The starting design is a helical minibinder of 91 residues, and it has no well-defined position on its target, a putative crossover junction endodeoxyribonuclease from a viral metagenome. All structures and binding effects here are inferred by computation, not observed in experiments.

Target sequence: MNILSFDPALTTGWASLWHEMGEPIHIVSSGSFTLAKAGFGERMWDFSLRVGDLIILLKPTFVIAEEVTFAAKKGNHQVRRLHSGLRAIIALQTWKRRGMEANFMAASSARKTIGVGGGASKDEVAQHLKSMGLVEEQPVDWGNDNISDAIALGVALIKEIERDK

Starting design: SEAIERQLRKAEDFLTEEQVEALAEFVRKNGIDAAKLAFMVHQLRQIAKYYEYESLEEFEEDLEDLAEDEEDFEEFLRDGGGRGFDRDFDR

Computed backbone of the complex, before any changes:
Amino acid sequence: MNILSFDPALTTGWASLWHEMGEPIHIVSSGSFTLAKAGFGERMWDFSLRVGDLIILLKPTFVIAEEVTFAAKKGNHQVRRLHSGLRAIIALQTWKRRGMEANFMAASSARKTIGVGGGASKDEVAQHLKSMGLVEEQPVDWGNDNISDAIALGVALIKEIERDK
Amino acid sequence: SEAIERQLRKAEDFLTEEQVEALAEFVRKNGIDAAKLAFMVHQLRQIAKYYEYESLEEFEEDLEDLAEDEEDFEEFLRDGGGRGFDRDFDR
Repeated sequence: MNILSFDPALTTGWASLWHEMGEPIHIVSSGSFTLAKAGFGERMWDFSLRVGDLIILLKPTFVIAEEVTFAAKKGNHQVRRLHSGLRAIIALQTWKRRGMEANFMAASSARKTIGVGGGASKDEVAQHLKSMGLVEEQPVDWGNDNISDAIALGVALIKEIERDK
Repeated sequence: SEAIERQLRKAEDFLTEEQVEALAEFVRKNGIDAAKLAFMVHQLRQIAKYYEYESLEEFEEDLEDLAEDEEDFEEFLRDGGGRGFDRDFDR
């Protein structure tokens, strides 16, 4: 199976993972991209193109992104709009390109699933992932927290799929 | 206190020097305790993932709003302070 995972934000991390039962998990590729400062519509268009291109290129079996509950009273309406908009675009592109629903998982749930506890720091997550024997088909920038978070989501989904079998 | 300084150091990962200084001043001026500051830093981290403040004044207004958000602060406390919460034990 191939997993494409996203940590959606102004700087979005992504990872492409490969796994078959009884084999180590492979990190096929990973990266990040930053939405240039622009109006909301222009940013949504840019994000849509980038997510769509990755899905077309990588042809994932499953897509996952972070599910985030943002506090309702936080100041800027643009923050809430962007938060929801990025996730809506991932769902839309996944449906359009693959005919399936995207998966969403809370970061705390992903961290628990991979064995680091829900409140683990980003450094703790990255160190744990490195200790799991993942096969890096291309170098991973472990210093980029956005990429580490995306990998964690993908690994967690793989483990959930395995556990359900 | 040491707890306060730890939270301010965490904020340095995602705030500018000016913003961290403004946060520190706000904490001192308003007597913000370590638990409330932990909540504020948690919320500011989430905001920073999606928003770029256009001025220090805008940032300072959000500090006031966050400090007044008692409902979300109470929820943060019930959730184990946004960190270390686990069904069994934090590891």

## Variant 1

Ile47Val + Tyr51Gln + Arg87Leu changes one residue in the binder's third helix and two in loops, none with a reliable contact. The variant is predicted to bind more weakly than the start and is dropped. It still has no settled position, so contacts cannot explain the loss.

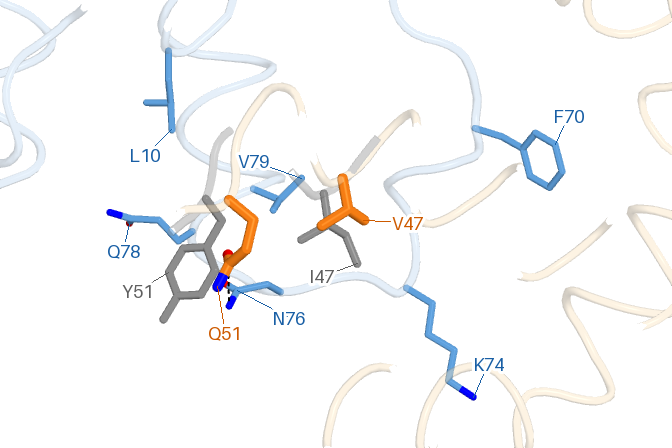
Tyr51Gln and Ile47Val near target Gln78 and Val79, with old side chains gray, new ones orange and target residues blue. In every panel, a dashed line is a polar contact in that particular model; a bond that most other predictions lack is treated as absent in the text.

## Variant 2

Phe39Asn + Glu52Trp + Asp69Tyr also alters helix 3 and two loops, again without known contacts to lose. These mutations are predicted to impair binding. The placement stays uncertain, and the start remains the current lead.

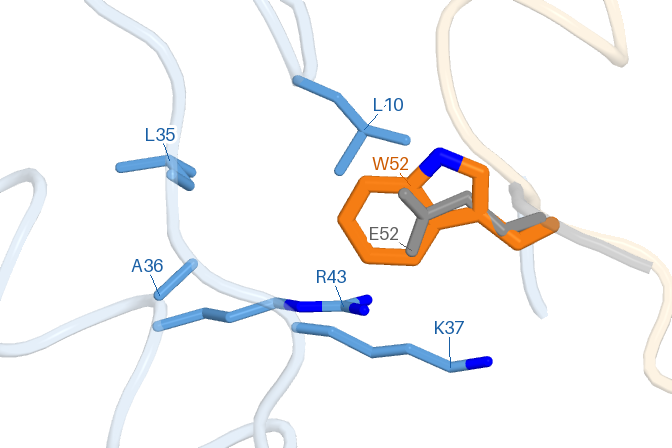
Glu52Trp with target Leu10, Lys37 and Arg43.

## Variant 3

Arg87Met removes a charge from a binder loop with no defined partner. Predicted binding is essentially unchanged, no clear docking emerges, and the mutation is not kept.

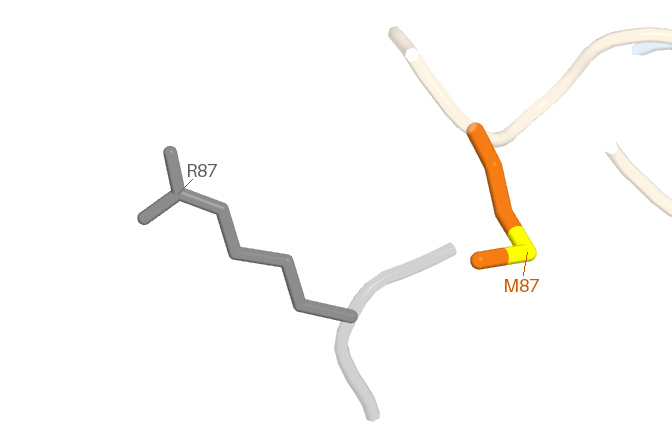
Arg87Met, with the old binder laid onto the new pose and no target residue close enough to draw.

## Variant 4

Gln43Phe + Lys49Arg + Gly84Asp replaces two helix 3 residues and a loop glycine in the still unplaced binder. This variant is predicted to bind more tightly and becomes the current lead.

There is now a credible interface. Phe43 rests against target Phe70, Ala71 and Lys74. Arg49 forms salt bridges with target Asp7 and Glu66, lies against Ala9, and hydrogen-bonds to the backbone of Pro8 and, through its own backbone, that of Leu10. Asp84 finds no lasting partner. An aromatic ring on a nonpolar patch and a guanidinium at an acidic site both make sense, though neither is tested alone.

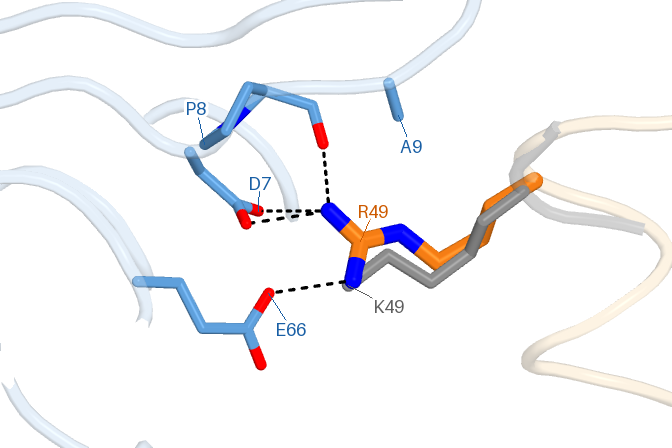
Lys49Arg with target Asp7, Pro8, Ala9 and Glu66.

## Variant 5

Ile47Trp enlarges a helix 3 residue that only grazes target Ala71 and Val79. The mutation is predicted to improve binding and is carried forward. Trp47 hydrogen-bonds to the backbone of target Ala71 and lies against Lys74, Gly75 and Val79, and the binder repositions. The indole probably covers surface that isoleucine cannot reach, while adding a hydrogen-bond donor.

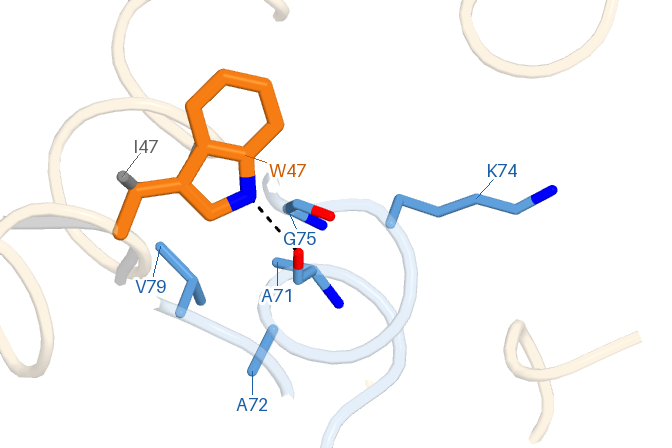
Ile47Trp with target Ala71, Lys74, Gly75 and Val79.

## Variant 6

Phe43Gln + Trp47Ile + Tyr50Phe reverts the two new aromatics and removes a hydroxyl from helix 3. Tyr50 sits against target Ala9, Val79, Leu82, His83 and Leu86, hydrogen-bonding to His83, Arg87 and the Pro8 backbone. Weaker binding is predicted, and the current lead stands.

In a shifted pose, Gln43 reaches only target Ala71, Ile47 only Val79, and Phe50 stays in the pocket without the hydrogen bonds. Any of these losses could contribute.

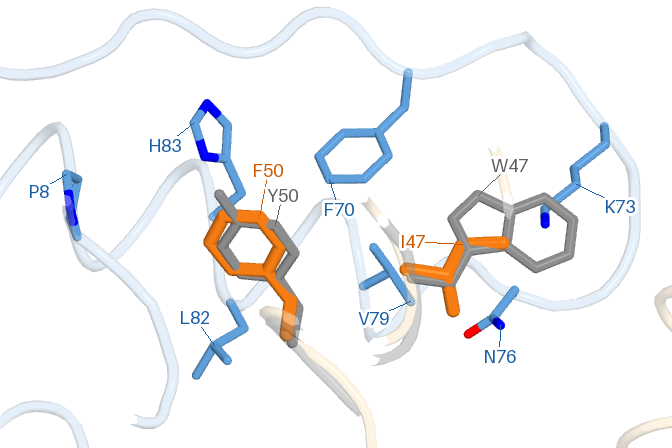
Tyr50Phe and Trp47Ile with target Pro8, Phe70, Val79, Leu82 and His83.

## Variant 7

Asp33Ser changes a binder loop residue with no persistent target contact. It is predicted to improve binding, giving a new current lead. Ser33 makes no steady contact either. Elsewhere, binder Asp62 and Asp86 gain hydrogen bonds to target Asn76 and the Ala71 backbone, while Arg49 loses its bond to target Pro8 and Tyr50 its bond to target Arg87. This exchange does not clearly explain the gain.

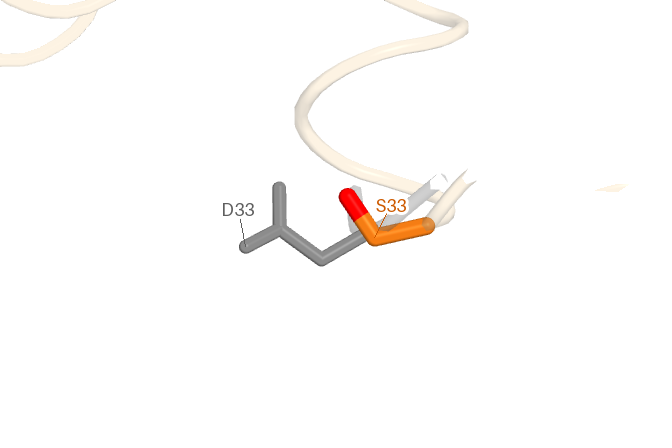
Asp33Ser, with no target residue near enough to draw.

## Variant 8

Arg9Glu reverses a charge in helix 1, at a residue that does not engage the target. The variant is predicted to bind about as well as the current lead and is not adopted. Glu9 also lacks a partner, which probably explains the indifference.

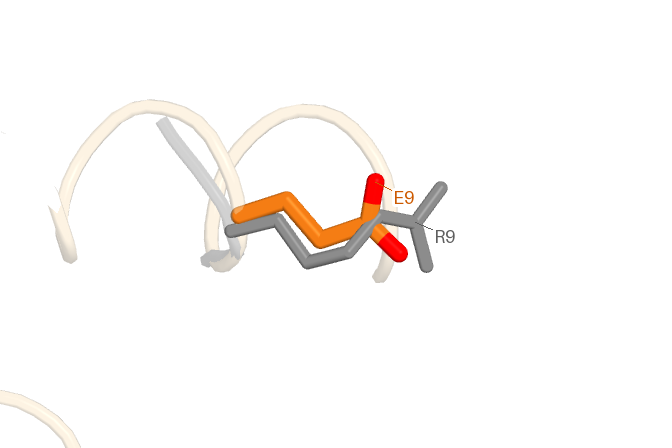
Arg9Glu, with no target residue within drawing range.

## Variant 9

Phe43Glu + Tyr50Ser + Asp88Pro replaces the ring on target Phe70, the ring in the pocket by target Leu82, and a loop residue touching target Ala106. Binding is predicted to be far weaker, and the variant is discarded. The binder no longer docks convincingly. Trading two aromatics for polar residues is the likely cause, although the proline may contribute.

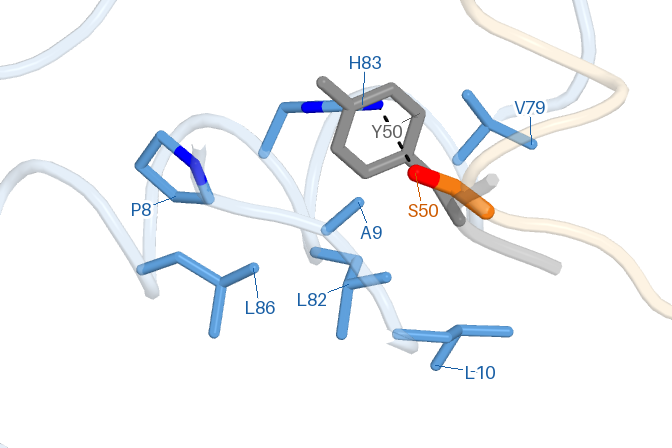
Tyr50Ser with target Pro8, Val79, Leu82, His83 and Leu86.

## Variant 10

Asp72Ala trims a helix 5 residue that touches target Phe70 and forms a salt bridge with target Lys74. Predicted binding hardly changes, so the current lead stays. The binder shifts and its Ala72 still touches both residues, while its Glu75 reaches Phe70. The salt bridge seems dispensable, or its loss is offset.

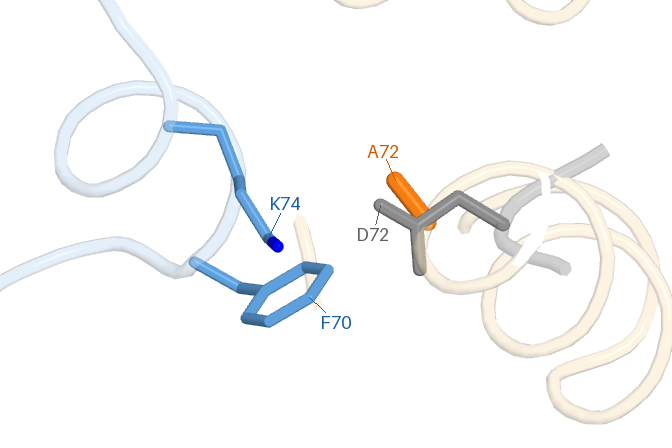
Asp72Ala with target Phe70 and Lys74.

## Variant 11

Glu52Tyr + Asp88Tyr + Phe89Leu changes three loop residues. Glu52 touches target Leu10 and pairs with target Arg43, Asp88 touches Ala106, and Phe89 brushes Phe70. The combination is predicted to impair binding and is set aside.

Tyr52 keeps the Leu10 contact but cannot form the salt bridge, Tyr88 has no steady partner, and Leu89 settles against Phe70. The lost charge pair is a plausible but unisolated cause.

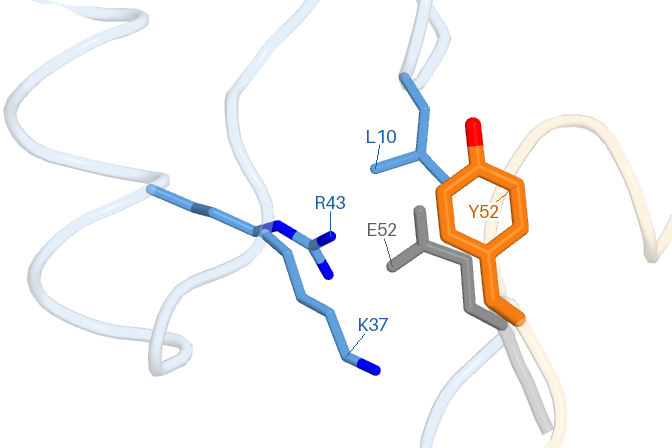
Glu52Tyr with target Leu10, Lys37 and Arg43.

## Variant 12

Trp47Ile, now alone, removes the indole that bonds to target Ala71 and covers Lys74, Gly75 and Val79. It is predicted to impair binding severely, so tryptophan stays. Ile47 scarcely reaches Val79, the binder moves, and the hydrogen bonds gained in variant 7 disappear. This supports Trp47 as an anchor for the pose.

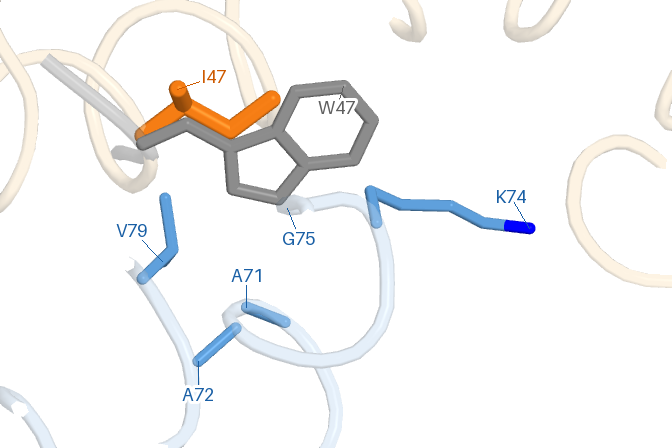
Trp47Ile with target Ala71, Lys74, Gly75 and Val79.

## Variant 13

Tyr50His puts a smaller ring in place of the one bonded to target Pro8 and His83 and nestled against Val79, Leu82 and Leu86. The variant is predicted to bind much more weakly and is rejected. His50 keeps both hydrogen bonds and most neighbors but loses Leu86. A shorter, more polar ring probably fills this largely hydrophobic pocket poorly.

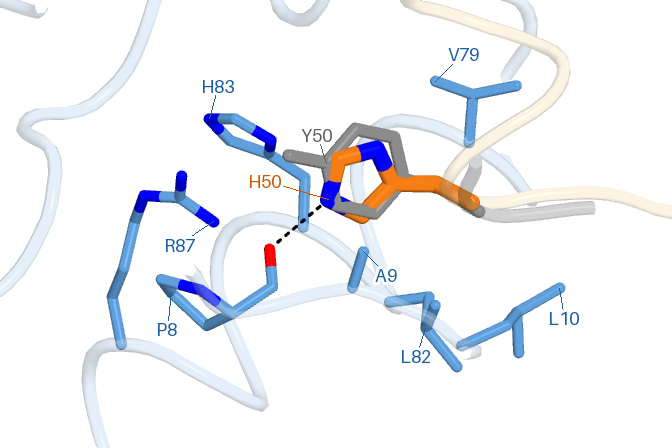
Tyr50His with target Pro8, Val79, Leu82 and His83.

## Variant 14

Lys29Glu + Gln46Glu + Asp72Ala alters a helix 2 residue without steady contacts, a helix 3 residue touching target Ala71, and the aspartate paired with target Lys74. Tighter binding is predicted, and this becomes the current lead.

The pose adjusts. Glu46 hydrogen-bonds to target Thr69 and lies against Thr69, Ala71 and Ala72, despite the like charge of target Glu66 nearby. Arg49 regains its bond to the target Pro8 backbone, and Tyr50 its bond to target Arg87. Since Glu29 has no partner and Asp72Ala alone made little difference, Glu46 is the likeliest contributor, but it is not isolated.

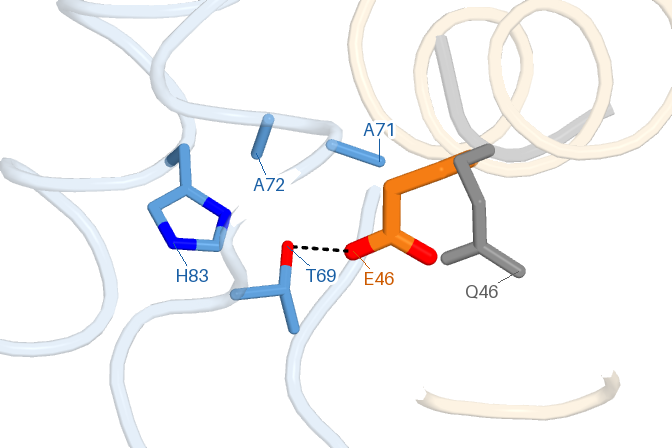
Gln46Glu with target Thr69, Ala71, Ala72 and His83.

## Variant 15

Arg83Ala shortens a binder loop residue that just brushes target Ala107. The predicted effect on binding is negligible, and the mutation is not retained. Ala83 forms a backbone-to-backbone hydrogen bond with target Gly119, but this peripheral contact apparently adds little.

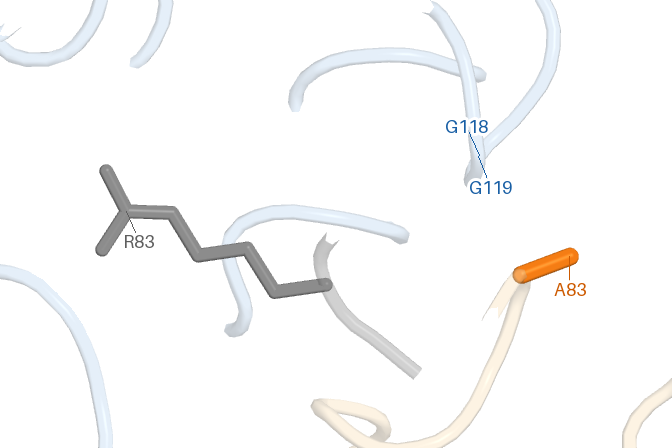
Arg83Ala with target Gly118 and Gly119, the old binder laid onto the new pose.

## Variant 16

Glu46Tyr replaces the acid bonded to target Thr69 and close to target Glu66. It is predicted to impair binding greatly, and the current lead is unchanged.

Tyr46 removes the like-charge pairing and hydrogen-bonds to target Glu66, Thr69 and His83, so its own contacts do not explain the loss. However, the binder shifts and Arg49 loses its bond to target Pro8. The bulky ring may disturb the seating of the helix.

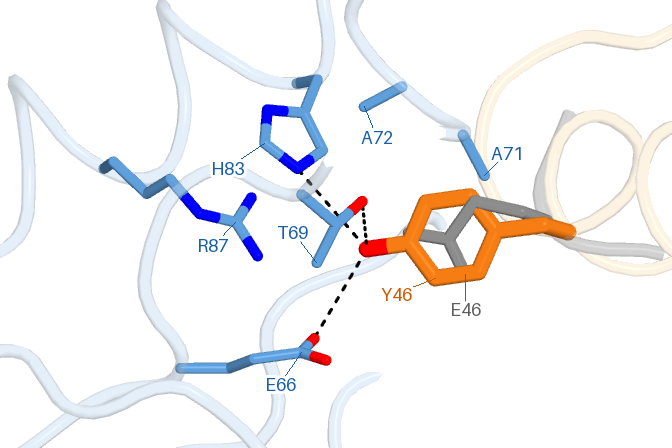
Glu46Tyr with target Glu66, Thr69, His83 and Arg87.

## Variant 17

Phe43Arg + Tyr50Phe + Arg87Gln changes the ring on target Phe70, the tyrosine bonded to target Pro8 and Arg87, and a binder loop residue with no steady partner. This variant is predicted to bind far more weakly and is dropped.

Binder Arg43 finds no lasting contact, Phe50 loses the hydrogen bonds and target Leu86, and Gln87 only skims target Ser121. As the pose shifts, Glu46 leaves target Thr69. Both helix 3 mutations are suspects, but their shares cannot be separated.

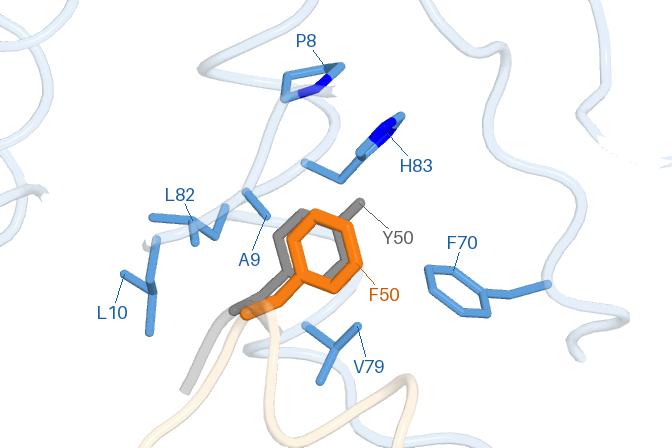
Tyr50Phe with target Pro8, Phe70, Val79, Leu82 and His83.

## Variant 18

Glu71Asp shortens a helix 5 acid with no stable target contact. Binding is predicted to stay about the same, and the current lead is kept. Although the pose shifts, Asp71 also lacks a partner, so its length probably matters little.

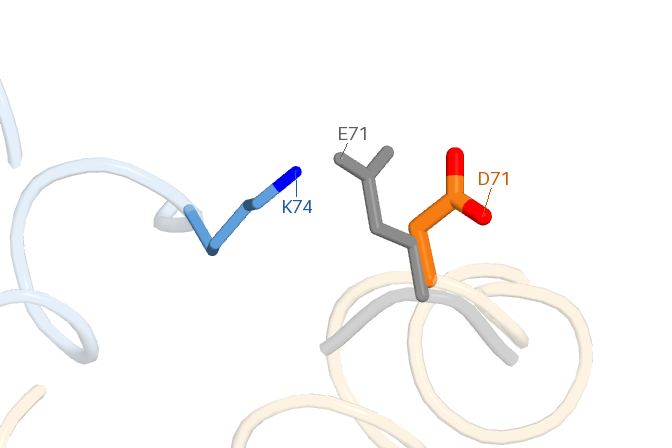
Glu71Asp with target Lys74.

## What the target wants

The best design is variant 14, which carries Lys29Glu + Asp33Ser + Gln43Phe + Gln46Glu + Ile47Trp + Lys49Arg + Asp72Ala + Gly84Asp. It has a confidently modelled interface and is predicted to bind far more tightly than the start.

Final design: SEAIERQLRKAEDFLTEEQVEALAEFVRENGISAAKLAFMVHFLREWARYYEYESLEEFEEDLEDLAEDEEAFEEFLRDGGGRDFDRDFDR

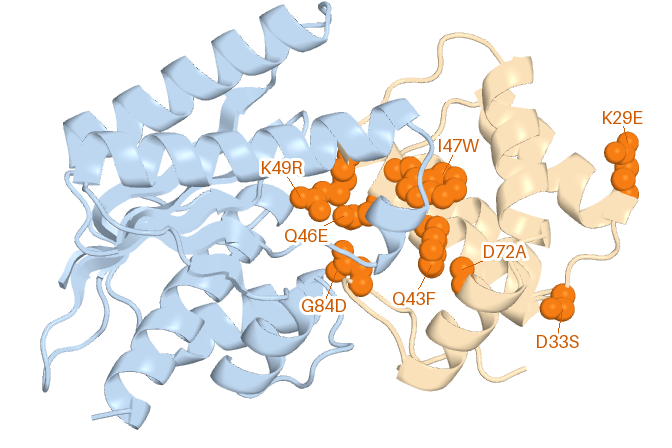
The final complex, with the target pale blue, the binder pale orange and side chains that differ from the start as orange spheres.

The predictions favor an interface carried by binder helix 3. The firmest preferences are tryptophan at 47, spanning target Ala71 to Val79, and tyrosine at 50, filling the pocket by Leu82 and Leu86 while hydrogen-bonding to the Pro8 backbone. At 46, glutamate beside target Thr69 is strongly favored over tyrosine. Phenylalanine at 43 against target Phe70, and arginine at 49 against target Asp7 and Glu66, are supported only by combined mutations.

Around this core, binder Tyr51 touches target Gln78 and Val79, while binder Glu52 and Asp69 pair with target Arg43 and Lys74. Binder Asp62 bonds to target Asn76, and binder Ala72 and Glu75 lie against target Phe70.

The predictions argue against shrinking the rings at 47 and 50, adding a bulky ring at 46 and, less directly, making 43 polar or removing the acid at 52. Additional hydrogen bonds do not by themselves mean tighter predicted binding, and the favored side chains seem to be those that keep helix 3 well seated.